A protein surface that mixes oily and charged side chains asks two things of a binder: cover the oily parts, and leave the charges with water or a partner. That is the problem on this largely helical face of a Pseudomonas amidohydrolase of the PncC family, approached here with a 74-residue minibinder. Every structure and binding effect below is computed, not measured.

Target sequence: MQNIEQAVHFLEKYNLVLSTAESATAGLLAATVAAVPGCDGVLESGFVVYSKRAMQSTLGVKPETLETFGMNSEEVAREMALGVLMASSADIILAITGAPTADDKRDQEVYDGAMCFACATRLAEHQGVTSETVTFPGDNNERRAAAARHALLRLPYYYERLRQTS

Starting binder: MEVIKELTPEEKELVRTFFAENFEDPDLAALAAEAVVNSPESFPINAEFPLRPDEPGSPYLRIEEDGVHLVEKD

The two are predicted to dock like this:
Amino acid sequence: MQNIEQAVHFLEKYNLVLSTAESATAGLLAATVAAVPGCDGVLESGFVVYSKRAMQSTLGVKPETLETFGMNSEEVAREMALGVLMASSADIILAITGAPTADDKRDQEVYDGAMCFACATRLAEHQGVTSETVTFPGDNNERRAAAARHALLRLPYYYERLRQTS
Amino acid sequence: MEVIKELTPEEKELVRTFFAENFEDPDLAALAAEAVVNSPESFPINAEFPLRPDEPGSPYLRIEEDGVHLVEKD
Repeated sequence: MQNIEQAVHFLEKYNLVLSTAESATAGLLAATVAAVPGCDGVLESGFVVYSKRAMQSTLGVKPETLETFGMNSEEVAREMALGVLMASSADIILAITGAPTADDKRDQEVYDGAMCFACATRLAEHQGVTSETVTFPGDNNERRAAAARHALLRLPYYYERLRQTS
Repeated sequence: MEVIKELTPEEKELVRTFFAENFEDPDLAALAAEAVVNSPESFPINAEFPLRPDEPGSPYLRIEEDGVHLVEKD
């Protein structure tokens, strides 16, 4: 609770309204924000696009991006974020997509828990987007919770990066 | 891959100084530093904070098993 209040204070200080796009976190990012008292002024909407079909139909993720990079990629996270930015009135978007579970080994995410993040915002002359991949320990539920908290605490960093790149 | 539980006062100062020196907006610098200082457990081991990843030689912070380190590339 306490550390997530920092994210809401950031959004309030900069007069930013947040919307979210989530795959593997299945709405947990939006729920984490909503758990903070006073979130009404900073959270607008949340989209859960758990399947490749939903990513395409709801958020406009390109079929070729999904085919080339897979759904657990920064490229897909960036398109998810841009899709929500275009579909909503929000000022800043967080998107999360996740690595599959490590049912299968070796050449796939053996150190599973790799989560892909994107942040998009409107800039003066264009839309900006930044992305990163971060690996989390734990089981699937621990990774989902960690990813949601990470994305929110990362907001000032993402915002600075976006404002520095033109 | 484990998370850090709490930073030392020296590590907190390193984090605050890094963001203050590398952000253009001092208010954003403070908010970014507070996120790390107050919630280190939300950042897994080997997390990095590059400001300009496309620029060789840019300094960054890295969270390691024994704490937070400033990493500079020559």

Each trial applies a few swaps to the running best, which begins as the starting binder and stays in place unless replaced. Swapped residues always belong to the binder, and the residues they touch belong to the target. Because swaps come in groups, explanations are inferences.

## Trial 1: positions 31, 39 and 48

The swaps are Leu31 to Val, Ser39 to Val and Glu48 to Gln. Leu31, in the binder's second helix, packs against Phe10, Tyr14 and Pro156. Ser39 hydrogen-bonds to Asn3, and the backbone of Glu48 to Arg154.

The calculation strongly disfavors the set and finds no reliable pose. Valine shortens the reach at 31 and removes the hydroxyl at 39, and either could matter.

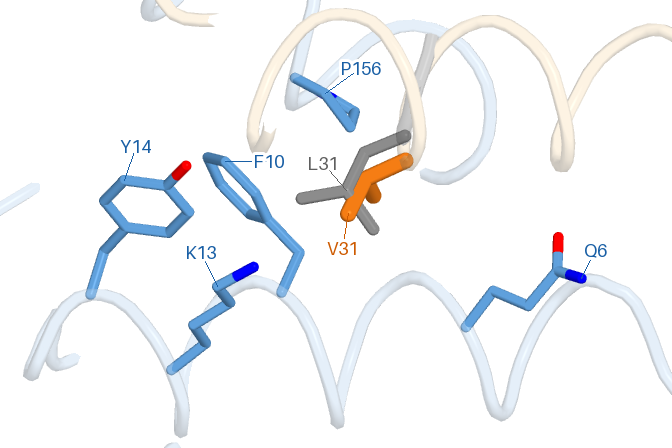
Leu31 to Val near Phe10, Tyr14 and Pro156, with the old side chain gray, the new one orange and target residues blue. Throughout, dashed lines are the polar contacts of just the one model drawn; some don't hold up in repeat predictions, and the text doesn't count them.

## Trial 2: positions 24 and 49

Glu24 to Lys changes a loop residue that touches Gln164 and bonds through its backbone to Glu160. Phe49 to Trp changes a strand residue resting on Arg154.

The predicted gain is large, and this becomes the running best. Lys24 keeps the same contacts, while Trp49 adds Tyr157. The broader ring may cover more surface, and a positive charge may suit the neighborhood of acidic Glu160.

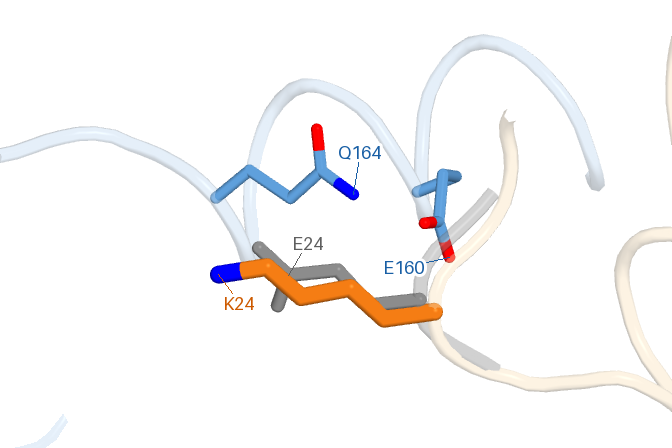
Glu24 to Lys beside the target's Glu160 and Gln164.

## Trial 3: positions 34, 44 and 51

Next come Glu34 to Met, Pro44 to Val and Leu51 to Ile. Glu34 grazes Gln6, Pro44 lies against Val134 and Phe136 on a target strand, and Leu51 touches Tyr157.

This is expected to be a much weaker binder, with no trustworthy placement. Losing proline may loosen its loop, though no contacts are available to check that.

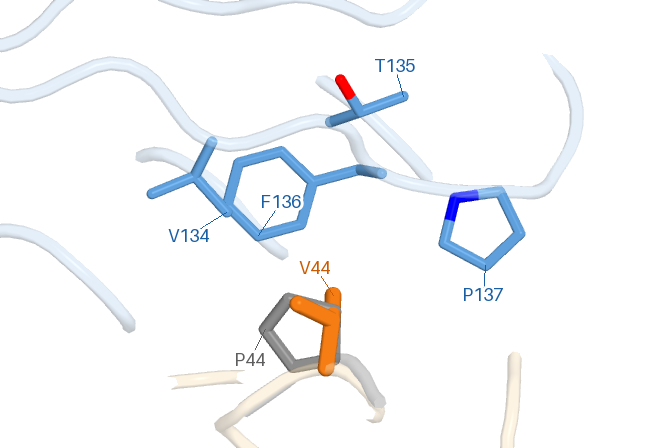
Pro44 to Val by target residues Val134 through Pro137.

## Trial 4: positions 28 and 35

Leu28 to Met and Ala35 to Arg both alter the second helix. Leu28 nestles among Phe10, Tyr14, Pro156, Tyr159 and Glu160, with a backbone hydrogen bond to Tyr14. Ala35 faces Leu153.

The pair is predicted to be very harmful, and the docking becomes uncertain. Arginine brings charge to an oily contact, while methionine may fit the pocket less well than leucine.

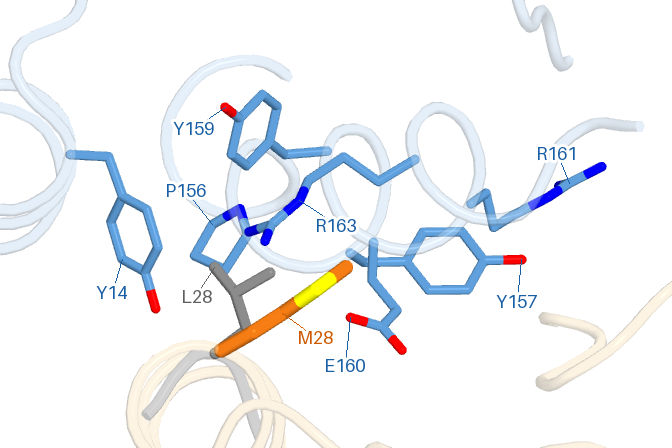
Leu28 to Met, overlaid on the earlier pose near Tyr14, Pro156 and Tyr159.

## Trial 5: positions 28 and 34

Leu28 to Lys changes the same pocket residue, and Glu34 to Ala trims a side chain that only brushes Gln6.

A large predicted loss follows, without a dependable pose. Burying lysine's charge among aromatic rings is the likelier cause.

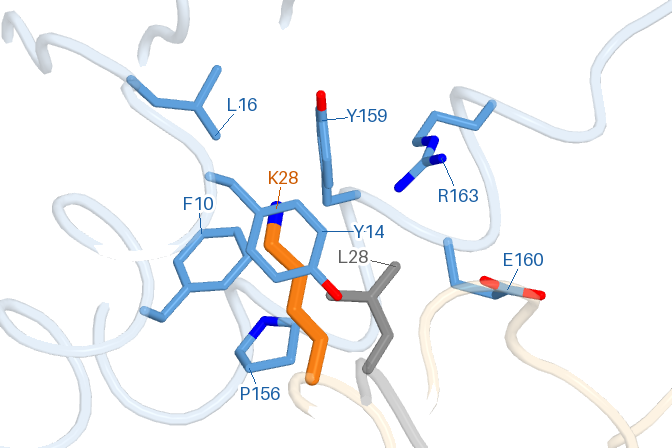
Leu28 to Lys, overlaid on the earlier pose among Phe10, Tyr14 and Tyr159.

## Trial 6: positions 28, 34 and 43

Leu28 to Lys and Glu34 to Ala return, joined by Phe43 to Tyr in a loop that contacts Leu153.

Again the variant is heavily disfavored and cannot be placed with confidence. Tyrosine offers no rescue, but its own effect is hidden by the other swaps.

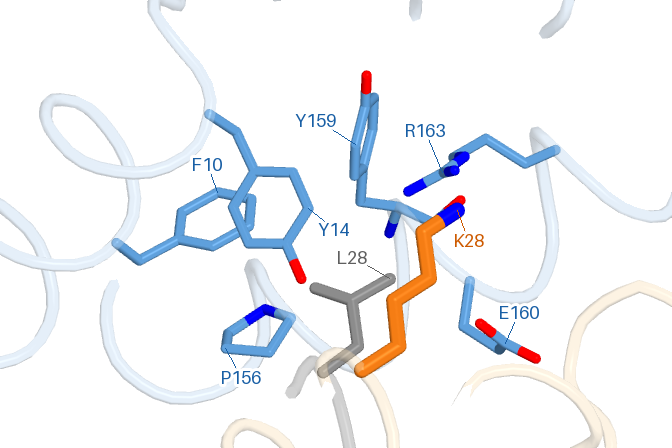
Leu28 to Lys, superposed on the earlier pose near Phe10, Tyr14 and Pro156.

## Trial 7: positions 2, 31, 35 and 50

This trial combines Glu2 to Ala, Leu31 to Met, Ala35 to Ile and Pro50 to Asp. Glu2 has no steady partner. Leu31 touches Phe10 and Pro156 and makes a backbone bond to Gln6, Ala35 meets Leu153, and the backbone of Pro50 bonds to Tyr157.

The result is expected to be a much stronger binder and takes over as the running best. Met31 lies against His9, Phe10 and Lys13, while Ile35 spans Gln6, Leu153 and Pro156. Asp50 adds a backbone bond to Arg161, and Ala2 stays free. Fuller hydrophobic packing along the helix plausibly helps, outweighing a lost salt bridge from the binder's Asp27 to Lys13.

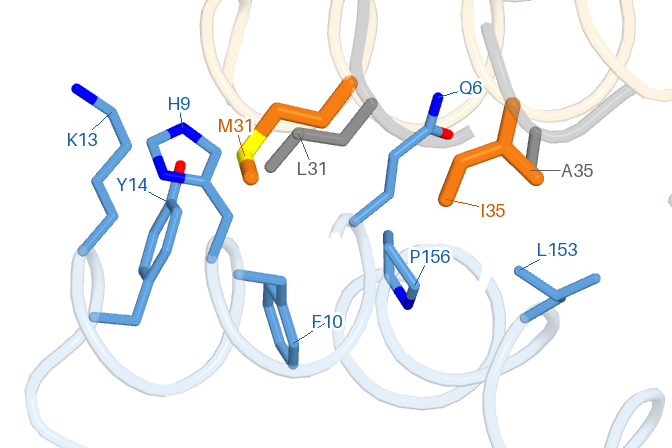
Leu31 to Met and Ala35 to Ile, with Gln6, Phe10, Lys13, Leu153 and Pro156.

## Trial 8: positions 23, 50 and 51

The swaps are Phe23 to Arg, Asp50 to Val and Leu51 to Tyr. Phe23 and Leu51 both lean on Tyr157 and Glu160. Leu51 also touches Arg161, and Asp50 makes its backbone bonds to Tyr157 and Arg161.

The predicted loss is large, and no convincing complex emerges. Changing so many neighbors of Tyr157 may undo the packing around its ring.

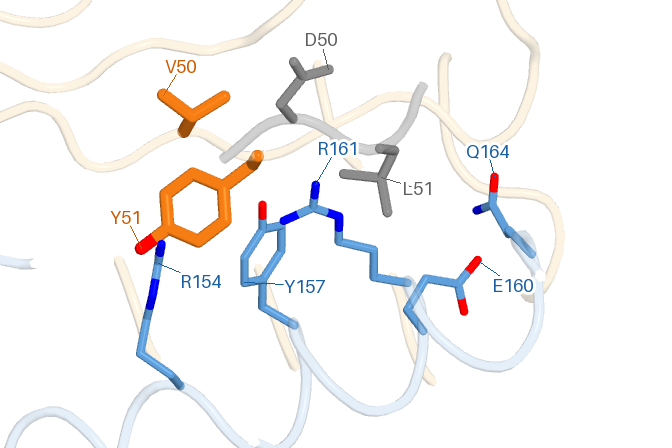
Leu51 to Tyr and Asp50 to Val, overlaid on the earlier pose near Tyr157 and Arg161.

## Trial 9: positions 34, 50 and 51

Glu34 to Thr, at the fringe near Gln6, accompanies Asp50 to Leu and Leu51 to Asn, both beside Tyr157 and Arg161.

Together they are predicted to be very harmful. Thr34 has no stable contact and Leu50 only skims Arg154 and Tyr157. Asn51 gains a backbone bond to Arg161 but loses leucine's packing, suggesting that this loop's hold on Tyr157 has slipped.

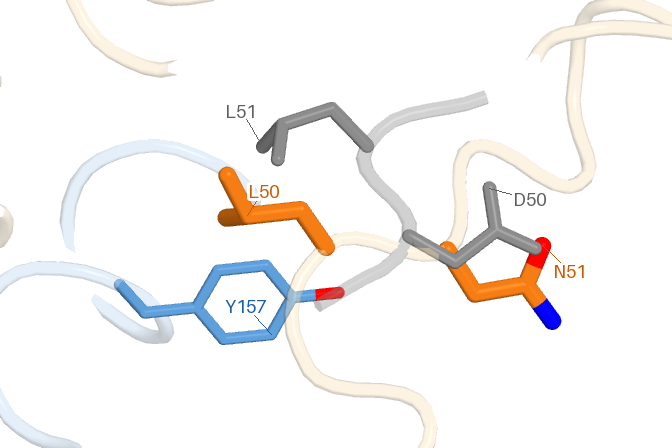
Leu51 to Asn and Asp50 to Leu near Tyr157, with the old binder laid onto the new pose.

## Trial 10: positions 23, 24 and 28

Phe23 to Leu replaces a ring lying on Tyr157 and Glu160. Lys24 to Glu restores the original residue by Glu160 and Gln164, and Leu28 to His changes the pocket residue.

The calculation strongly disfavors this variant. Leu23 leaves Tyr157 for Glu160 and Gln164, Glu24 loses the backbone bond, and His28 keeps only Tyr14, to which it hydrogen-bonds. The binder's Asp25 also loses its salt bridge to Arg163. A polar bond seems poor compensation for a filled pocket.

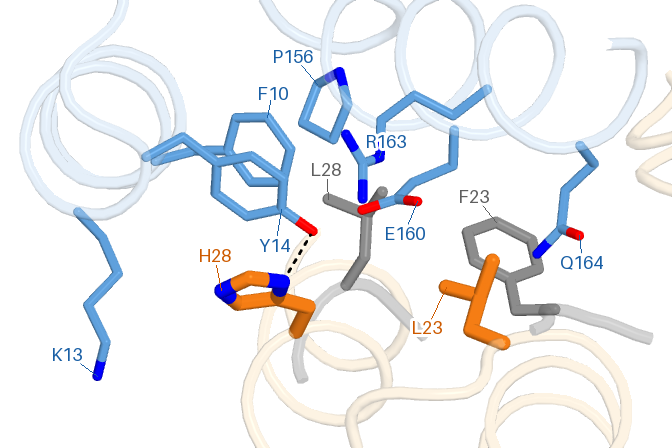
Leu28 to His and Phe23 to Leu, with Tyr14, Pro156, Glu160 and Gln164.

## Trial 11: positions 39 and 73

Ser39 to Leu changes the loop residue hydrogen-bonded to Asn3, while Lys73 to Gln changes one with no regular contact.

A much weaker binder is expected. Leu39 hardly reaches Asn3, Gln73 remains free, and nearby packing shifts. The likely cost is trading a small hydroxyl group for bulk that cannot make the same bond.

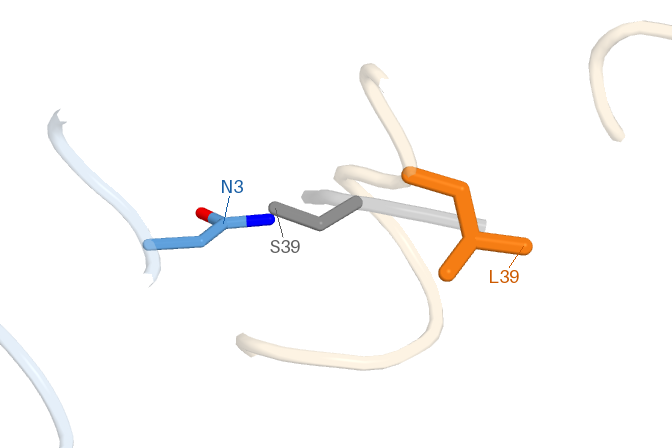
Ser39 to Leu next to the target's Asn3.

## Trial 12: positions 34 and 38

Glu34 to Lys and Asn38 to Tyr replace helix residues that only graze Gln6.

The outcome is a large predicted loss with no settled pose. Such faint original contacts do not explain it.

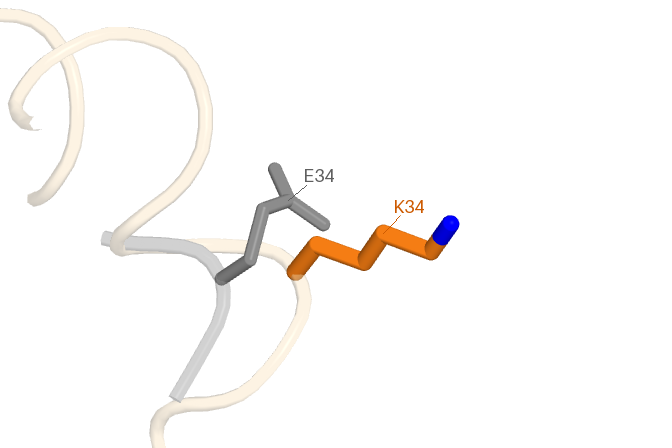
Glu34 to Lys, overlaid on the earlier pose, with no target residue close enough to draw.

## Trial 13: positions 3, 5 and 51

Val3 to Tyr and Lys5 to Glu alter residues without steady contacts. Leu51 to Pro changes one that packs against Tyr157, Glu160 and Arg161.

The set is predicted to be helpful and becomes the running best. Tyr3 reaches Pro137, Glu5 stays free, and Pro51 makes only light contact. Elsewhere in the binder, Met31 picks up Tyr14 and Pro156 and Pro53 meets Arg161, although residues 22 and 28 lose backbone bonds. The new ring contact or a stiffer loop could account for the gain.

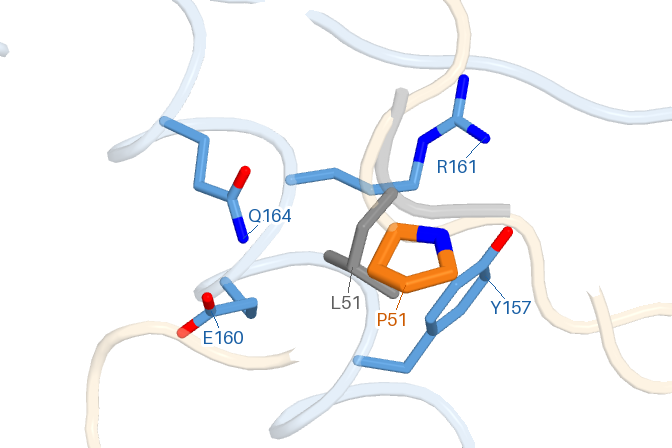
Leu51 to Pro near Tyr157, Glu160, Arg161 and Gln164.

## Trial 14: positions 22, 23 and 28

Here the swaps are Asn22 to Ile, Phe23 to Leu and Leu28 to Ala. Asn22 brushes Glu160 and Gln164, Phe23 covers Tyr157 and Glu160, and Leu28 fills its pocket.

The variant is heavily disfavored and docks differently. Ile22 now meets the target's Tyr50 and Arg144, Leu23 bonds through its backbone to Asn141, and Ala28 grazes the target's own Leu28. Shrinking the hydrophobic anchors probably leaves too little to hold the original site.

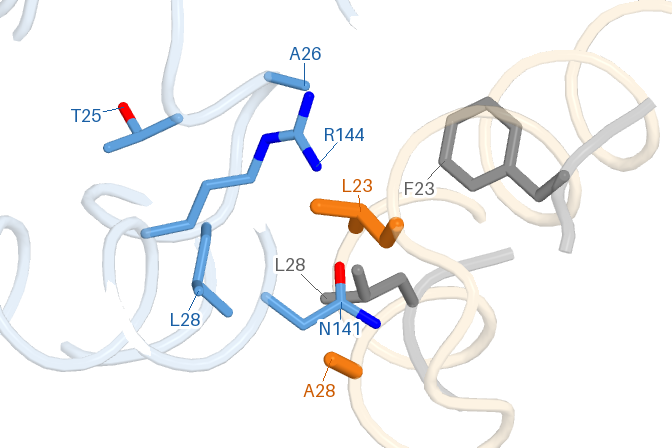
Leu28 to Ala and Phe23 to Leu near the target's Leu28, Asn141 and Arg144, with the old binder laid onto the new pose.

## Trial 15: positions 35 and 49

Ile35 to Ala and Trp49 to Phe both restore starting residues. Ile35 touches Gln6, Leu153 and Pro156, and Trp49 lies on Arg154 and Tyr157.

This brings a predicted loss. Ala35 retains only Leu153, whereas Phe49 keeps both partners. The contacts point toward the smaller side chain at 35, though ring size may also count.

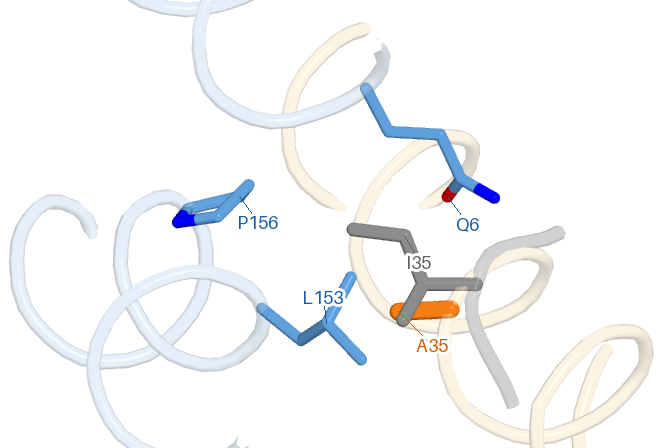
Ile35 to Ala among Gln6, Leu153 and Pro156.

## Trial 16: positions 23, 50 and 54

The trial makes Phe23 to Tyr, Asp50 to Glu and Asp54 to Glu. Phe23 sits on Tyr157 and Glu160, Asp50 has backbone bonds to Tyr157 and Arg161, and Asp54 has no lasting contact.

These conservative swaps are predicted to be harmful. Tyr23 loses Tyr157, Glu50 loses Arg161, and Glu54 stays free. The binder's Met31 also slips off Tyr14 and Pro156, so small additions may be enough to shift the fit.

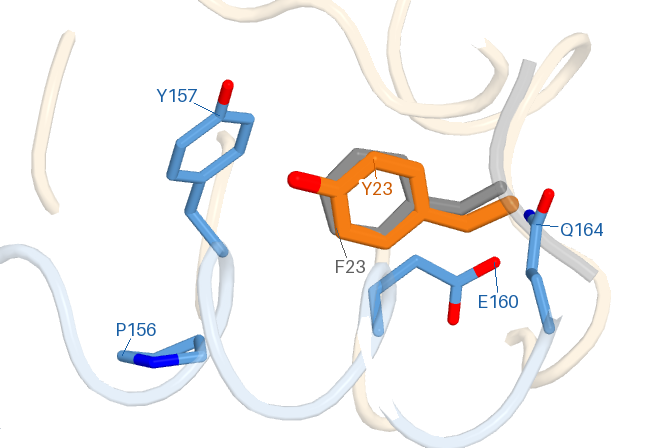
Phe23 to Tyr beside Pro156, Tyr157, Glu160 and Gln164.

## Trial 17: positions 27, 31 and 43

Asp27 to Glu lengthens a residue that is again salt-bridged to Lys13. Met31 to Ser shortens one touching Phe10, Lys13, Tyr14 and Pro156, and Phe43 to Arg replaces a ring on Leu153 and Arg154.

The design is expected to be a much weaker binder. Glu27 keeps the bridge, but Ser31 holds only Pro156 and Arg43 finds no steady partner. A new salt bridge from the binder's Glu41 to Arg149 apparently cannot replace the lost hydrophobic packing.

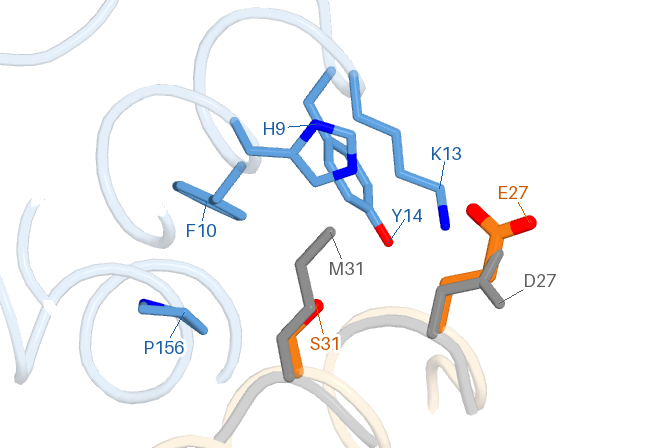
Met31 to Ser and Asp27 to Glu, with Phe10, Lys13, Tyr14 and Pro156.

## Trial 18: positions 23, 28, 35 and 51

The swaps are Phe23 to Tyr, Leu28 to Phe, Ile35 to Asn and Pro51 to Arg. Phe23 rests on Tyr157, Leu28 occupies the pocket by Tyr14, Ile35 covers Leu153, and Pro51 lightly touches Tyr157, Arg161 and Gln164.

The predicted loss is large, with no credible pose. Phenylalanine may crowd the pocket, and asparagine puts a polar group on an oily patch.

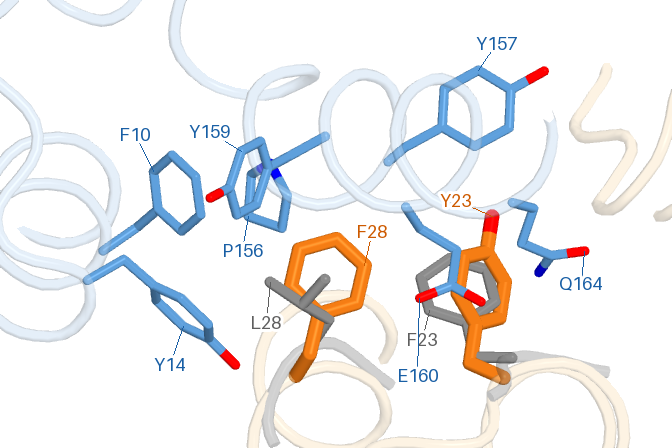
Leu28 to Phe and Phe23 to Tyr, overlaid on the earlier pose near Phe10, Tyr14 and Tyr157.

## What the target wants

The overall best design comes from trial 13 and carries the swaps of trials 2, 7 and 13. It is expected to be a much stronger binder than the start, and its interface is modelled with confidence.

Final binder: MAYIEELTPEEKELVRTFFAENFKDPDLAAMAAEIVVNSPESFPINAEWDPRPDEPGSPYLRIEEDGVHLVEKD

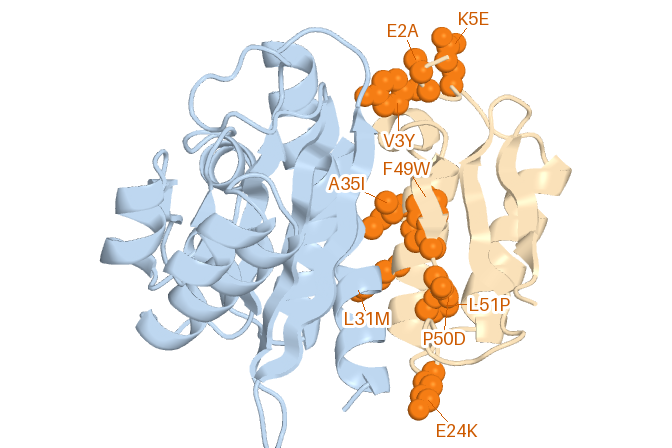
The final complex, with the target pale blue, the binder pale orange and side chains that differ from the start as orange spheres.

The predictions favor a hydrophobic stripe on the binder's second helix: Leu28 in the pocket around Phe10, Tyr14 and Tyr159, a long Met31 beside it, and Ile35 over Leu153 and Pro156. Around this stripe they favor aromatic rings, with Phe23 on Tyr157, Phe43 on Leu153 and Arg154, and Trp49 on Arg154 and Tyr157. Further out, the binder's Pro44 and Tyr3 cover the target's stretch from Val134 to Pro137.

At the rim, the favored design is polar. Its Asp25 and Asp27 pair with the target's Arg163 and Lys13, and its Ser39 and Ser42 sit by Asn3. Backbone bonds run from its Lys24 to Glu160, Glu48 to Arg154, and Asp50 to Tyr157 and Arg161.

No swap was tried alone, so the cautions rest on patterns. The calculation disfavors every variant that replaces Leu28 or Phe23, even with a similar residue. It also argues against small side chains at 31 and 35, polar or charged ones in the stripe, arginine at 43, and aliphatic replacements for Ser39 or Asp50.